Q: What is the target, and where does the binder sit on it?

A: The target is a plasmid stabilization protein, or possibly one domain of it. The binder, a nanobody, is modelled against a strand near the target's N-terminus and the neighbouring helices and loops.

Q: Here is the target sequence: MSLTYQLTLNRDAIKFVAKQERAVQERIRKSLLGLTVRPPVGDIRPMKGYDKRFRLRVGSYRILFEINHQEQVIYILAIDNRGDIY

And here is the starting nanobody: EVQLLESGGGEVQPGGSLRLSCAASGFTVGSSIMSWYRQAPGKQREWVSTIFSDGDTRYAESVKGRFTISRDNAKNTLYLQMSSLRAEDTAVYYCAKPVWYRDSDTGYLILTFYWGQGTLVTVKP

How do they meet, and how are designs compared?

A: All structures and outcomes come from comparing computed models of the interface, not from measurement. Numbering runs sequentially along each chain rather than by an antibody scheme.

In the binder's CDR3, Leu109 and Leu111 form backbone hydrogen bonds with target Leu9 and Leu7, while Trp100, Tyr108 and Phe113 add side-chain packing. In CDR2, Phe52, Asp54 and Asp56 gather around target Lys30. Each design is built on and compared with the best so far, called the baseline.

Q: What does T106D/L109T/F113S do in CDR3?

A: It is predicted to diminish binding. In the baseline, binder Thr106 makes a backbone hydrogen bond to target Arg11, and binder Leu109 and Phe113 rest against target Ile14 and Leu33. The variant cannot be placed reliably. Making hydrophobic side chains smaller and more polar may cost packing, but no single substitution can be blamed.

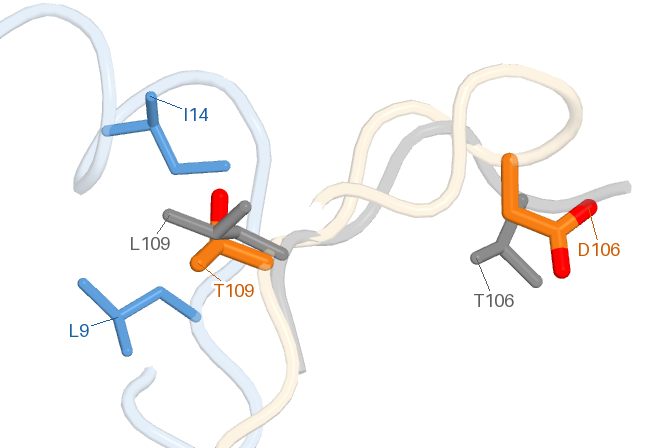
L109T and T106D are shown near target Leu9 and Ile14, with old side chains gray, new ones orange and target residues blue. The close-ups each come from a single predicted structure, whose polar contacts are dashed; a bond that most other predictions lack is treated as absent in the text.

Q: And R102E, in the same loop?

A: Predicted binding is weaker. Binder Arg102 only grazes target Ile14, and the model is unsure how the glutamate version sits. So light a contact does not explain the cost of reversing the charge.

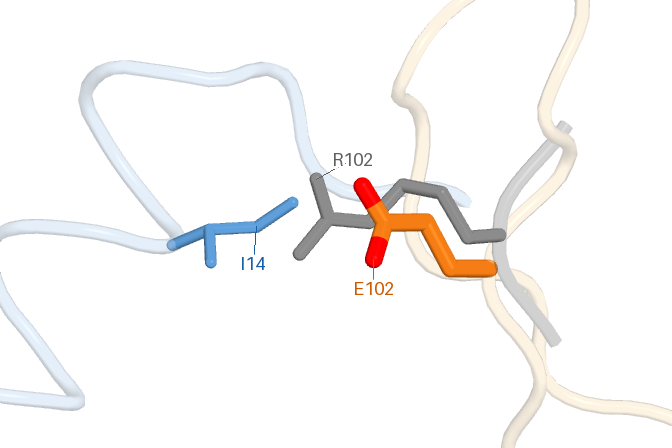
R102E is shown beside target Ile14.

Q: How does S53T/L109W fare?

A: This design is expected to be a weaker binder. Ser53, in CDR2, has no lasting contact, whereas binder Leu109 pairs with the target strand and touches target Ile14. Tryptophan may be too bulky there, though the new contacts are uncertain and S53T could contribute.

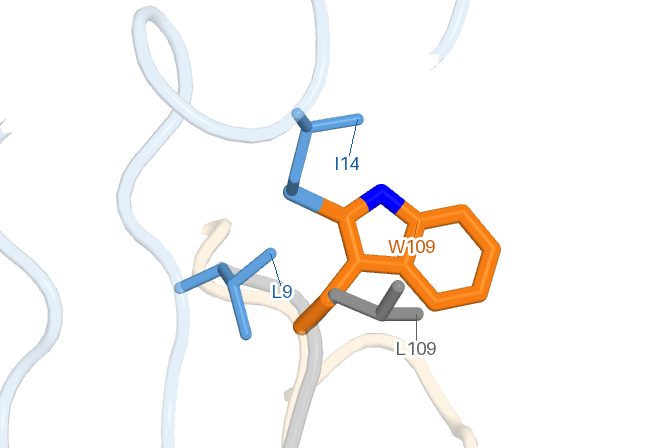
L109W is shown with target Leu9 and Ile14.

Q: What about R58D, in CDR2?

A: It is predicted to destabilize the complex. Another acid might seem to suit a loop facing target Lys30, but binder Arg58 has no consistent partner and the variant has no dependable placement. The contacts leave this result unexplained.

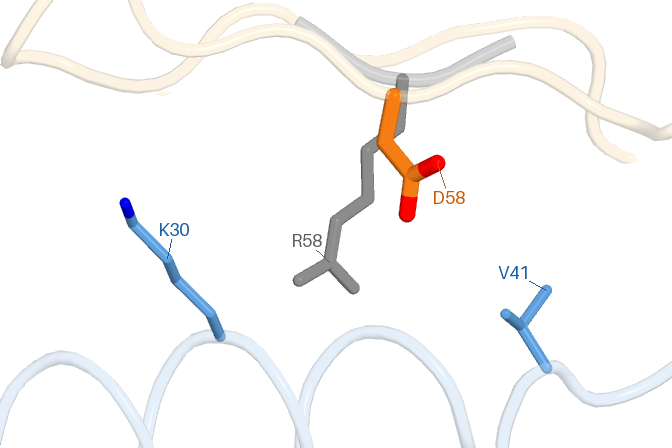
R58D is shown with target Lys30 and Val41.

Q: What happens with P98A, at the base of CDR3?

A: It is predicted to boost binding greatly, and it joins the baseline. Neither proline nor alanine holds a contact with the target here, but binder Arg102 now settles against target Ile14. Proline restricts backbone angles and lacks an amide hydrogen, so replacing it plausibly lets the loop take a better-fitting shape.

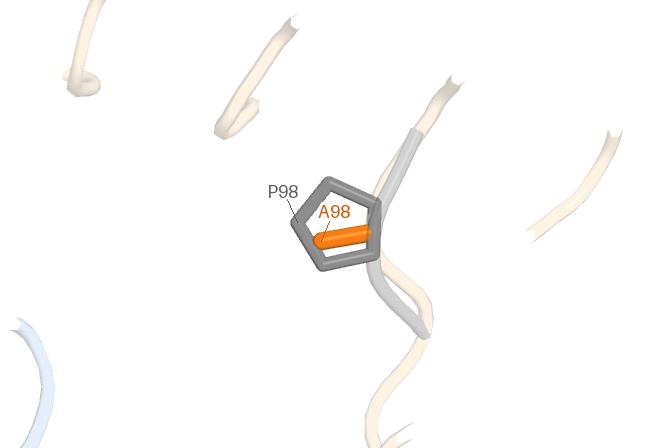
P98A is shown, with no target residue near enough to draw.

Q: How does R58K/L111D/F113L compare with that baseline?

A: It is predicted to bind far more weakly. In the baseline, binder Arg58 brushes target Lys30, binder Leu111 lies against target Leu7 and Leu33, and binder Phe113 meets target Thr4 and Leu33. No trustworthy arrangement emerges for the variant. Burying a charge among leucines is costly, making L111D a likely culprit, although its effect is not isolated.

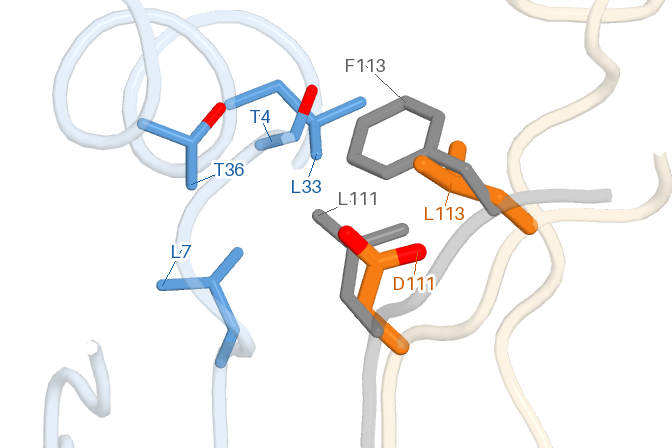
L111D and F113L are shown among target Thr4, Leu7, Leu33 and Thr36.

Q: And F52L alone, in CDR2?

A: Predicted binding is much weaker. The ring of binder Phe52 lies against target Lys30 and Leu33, and with leucine the complex is no longer modelled with confidence. Leucine is also hydrophobic, which suggests that the ring's size and flat shape matter.

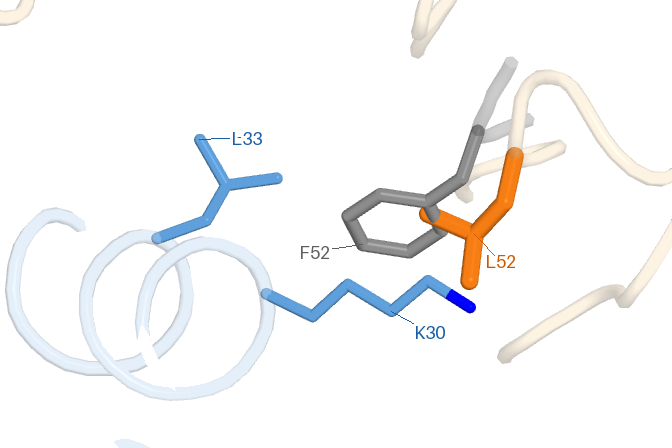
F52L is shown beside target Lys30 and Leu33.

Q: What comes of D54F/Y108H?

A: The pair is predicted to diminish binding. Binder residue 54 trades its salt bridge with target Lys30 for packing against target Glu26. Binder His108 keeps the tyrosine's contacts with target Leu9 and Asn10 and adds target Thr8. The lost charge pair is a plausible cause, though either substitution may contribute.

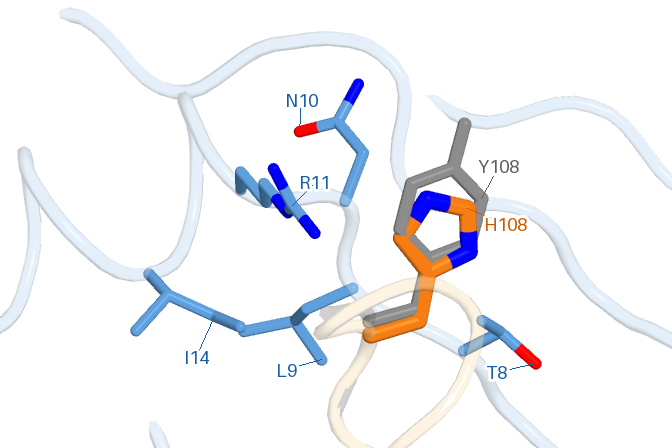
Y108H is shown with target Thr8, Leu9, Asn10, Arg11 and Ile14.

Q: What does G30S/F113H do?

A: It is predicted to stabilize the complex, and both substitutions carry forward. Position 30, in CDR1, has no regular contact before or after. Binder His113 hydrogen-bonds to target Thr4, replacing the phenylalanine's packing against target Thr4 and Leu33. Binder Tyr37, Trp47 and Tyr108 gain contacts with target Val37, Val41 and Arg11 respectively, while binder Leu111 loses its packing against target Leu7. The benefit may come from this wider resettling and cannot be assigned to either substitution.

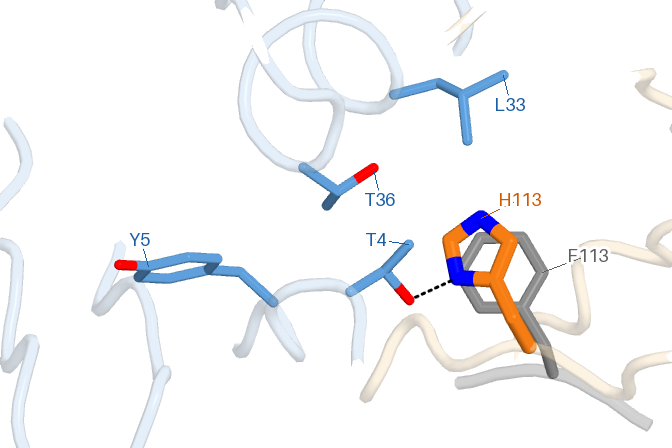
F113H is shown among target Thr4, Tyr5, Leu33 and Thr36.

Q: What about I33Q/R102F, in CDR1 and CDR3?

A: This design is expected to be a much weaker binder. Binder Gln33 skims target Leu33, as the isoleucine does, and also target Arg29. Binder residue 102 stays in marginal contact with target Ile14. Elsewhere, binder Tyr37 and Trp47 lose target Val37 and Val41, which may outweigh the relief of binder Arg58 moving away from the like charge of target Lys30. The local contacts explain little.

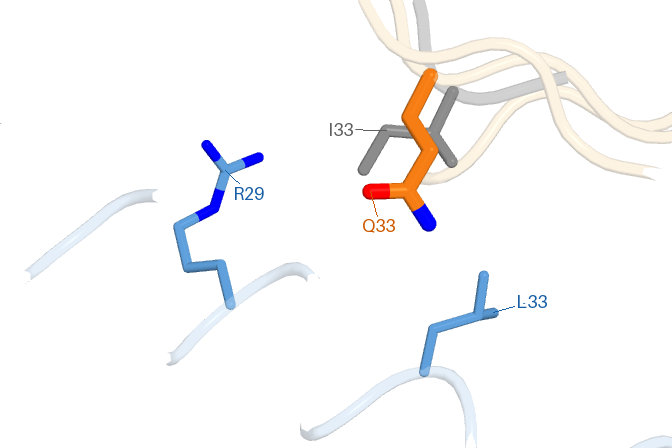
I33Q is shown near target Arg29 and Leu33.

Q: How does F52Y/T106Y turn out?

A: It is predicted to destabilize the complex severely. Binder Tyr52 still meets target Lys30 and Leu33, and binder Tyr106 keeps the backbone hydrogen bond to target Arg11. Binder Tyr108, however, shifts from target Leu9 and Arg11 toward Thr8, and binder Arg58 moves away from target Lys30. A poorly accommodated hydroxyl at 52 or extra bulk at 106 could be responsible.

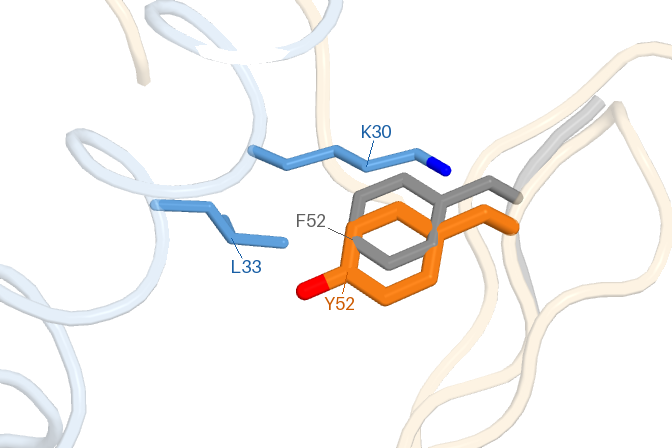
F52Y is shown beside target Lys30 and Leu33.

Q: And I33T/D56E/H113F?

A: This design is predicted to bind more tightly and becomes the baseline. Binder Thr33 remains in faint contact with target Leu33, and the longer Glu56 preserves the salt bridge to target Lys30. Restoring binder Phe113 exchanges the hydrogen bond for packing against target Thr4 and Leu33, and binder Leu111 regains its packing with target Leu7. Binder Tyr37 loses target Val37, while binder Arg58 no longer crowds target Lys30. Better hydrophobic coverage and less repulsion may both help, but the substitutions cannot be credited separately.

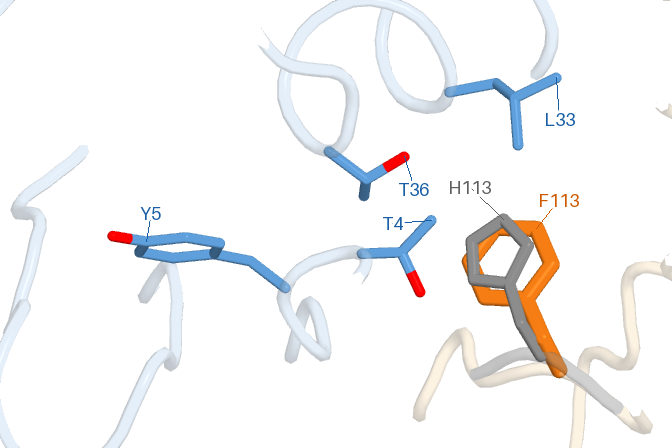
H113F is shown among target Thr4, Tyr5, Leu33 and Thr36.

Q: What does the charge reversal D54K do?

A: It is predicted to diminish binding. Binder Lys54 forms a salt bridge with target Glu26 in place of the aspartate's bridge with target Lys30. The pairings are apparently not equivalent, perhaps because the new one brings positive charge into the neighbourhood of Lys30.

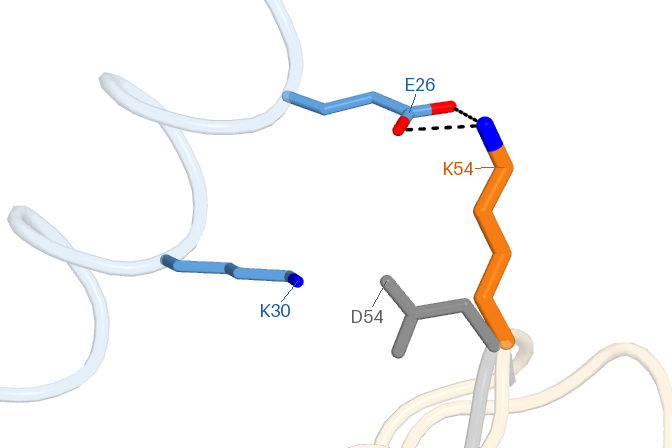
D54K is shown with target Glu26 and Lys30.

Q: How about D54I/R58Q/Y108L?

A: Predicted binding is far weaker. Binder Ile54 loses the salt bridge to target Lys30, and binder Gln58 loses the arginine's glancing contact with it. Where binder Tyr108 spans target Leu9, Asn10 and Arg11, leucine reaches only Asn10. Thinning the contacts of CDR2 and CDR3 together probably accounts for the large drop.

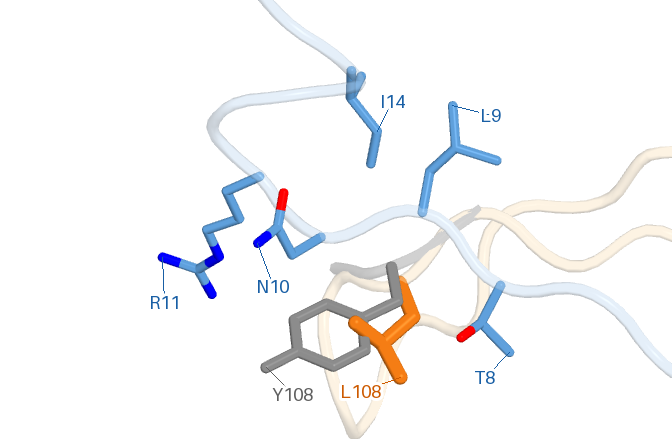
Y108L is shown with target Thr8, Leu9, Asn10, Arg11 and Ile14.

Q: What happens with L109I?

A: Predicted binding is essentially unchanged, so the baseline keeps leucine. Binder Ile109 retains the backbone hydrogen bond with target Leu9 and the packing against target Ile14, though not that against Leu9. Binder Trp100 also loses target Leu7 and Leu9, and binder Arg102 loses target Ile14. The contacts do not show why these losses cost so little, but the intact strand pairing may help.

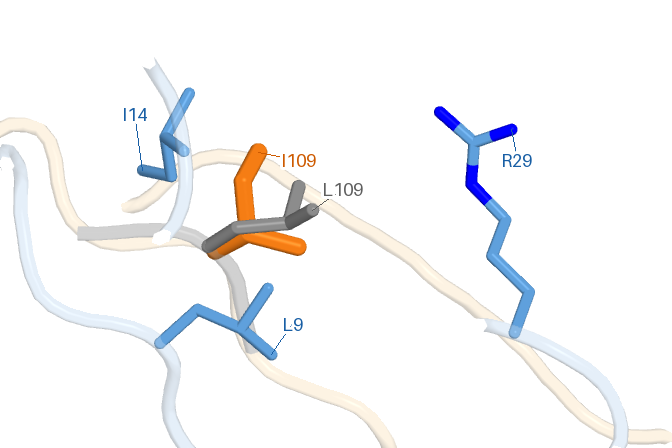
L109I is shown with target Leu9, Ile14 and Arg29.

Q: And A98K?

A: The design is predicted to bind much more weakly. Binder Ala98 just reaches target Leu33 in this baseline, and the lysine version cannot be positioned with any certainty. A long, charged side chain probably fits poorly beside this hydrophobic surface.

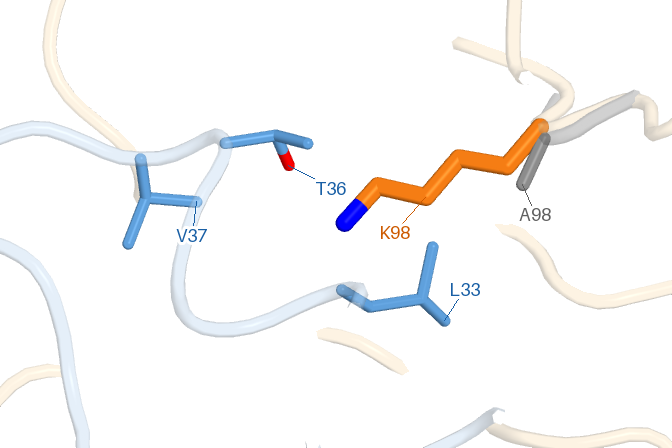
A98K is shown near target Leu33, Thr36 and Val37.

Q: Which design comes out best overall?

A: The one carrying G30S/I33T/D56E/P98A, with position 113 back at its original phenylalanine. It is expected to be a far stronger binder than the start, and its interface is modelled with confidence.

Its sequence is: EVQLLESGGGEVQPGGSLRLSCAASGFTVSSSTMSWYRQAPGKQREWVSTIFSDGETRYAESVKGRFTISRDNAKNTLYLQMSSLRAEDTAVYYCAKAVWYRDSDTGYLILTFYWGQGTLVTVKP

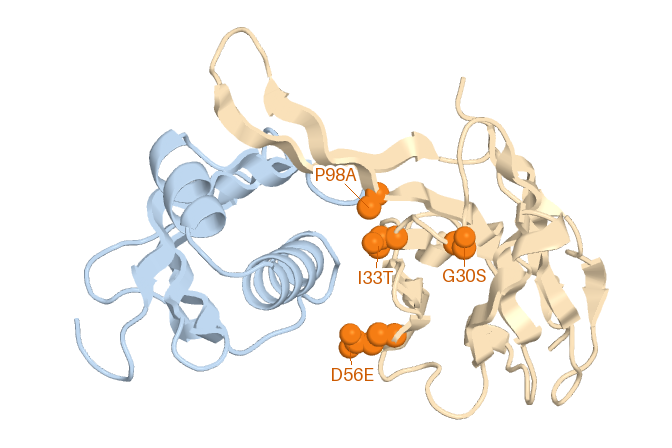
The whole final complex is shown, with the target pale blue, the binder pale orange and side chains that differ from the start as orange spheres.

Q: What, then, does this target want from a binder?

A: The predictions favor a CDR3 that pairs with the target strand at Leu7 and Leu9, with aliphatic side chains at binder positions 109 and 111. Leucine and isoleucine serve about equally at 109. Aromatic binder residues surround this pairing: Trp100 covers target Leu7, Leu9, Arg29 and Leu32, Tyr108 lies along target Leu9 to Arg11, and Phe113 meets target Thr4 and Leu33, although histidine also appears workable at 113. At the loop's base, a small alanine at 98 is strongly favored over proline or lysine.

Around target Lys30, the models prefer phenylalanine at binder position 52, aspartate at 54 and an acidic residue at 56. Framework Tyr37, Arg45, Trp47 and Trp115 complete the interface against target Leu3, Thr4 and Val37.

The predictions argue against leucine at binder position 52, lysine at 54, and acids in place of Arg58 or Arg102. Less certainly, because the evidence comes from combined substitutions, they also disfavor polar or very bulky residues at 109, a charge at 111 and smaller replacements for Tyr108.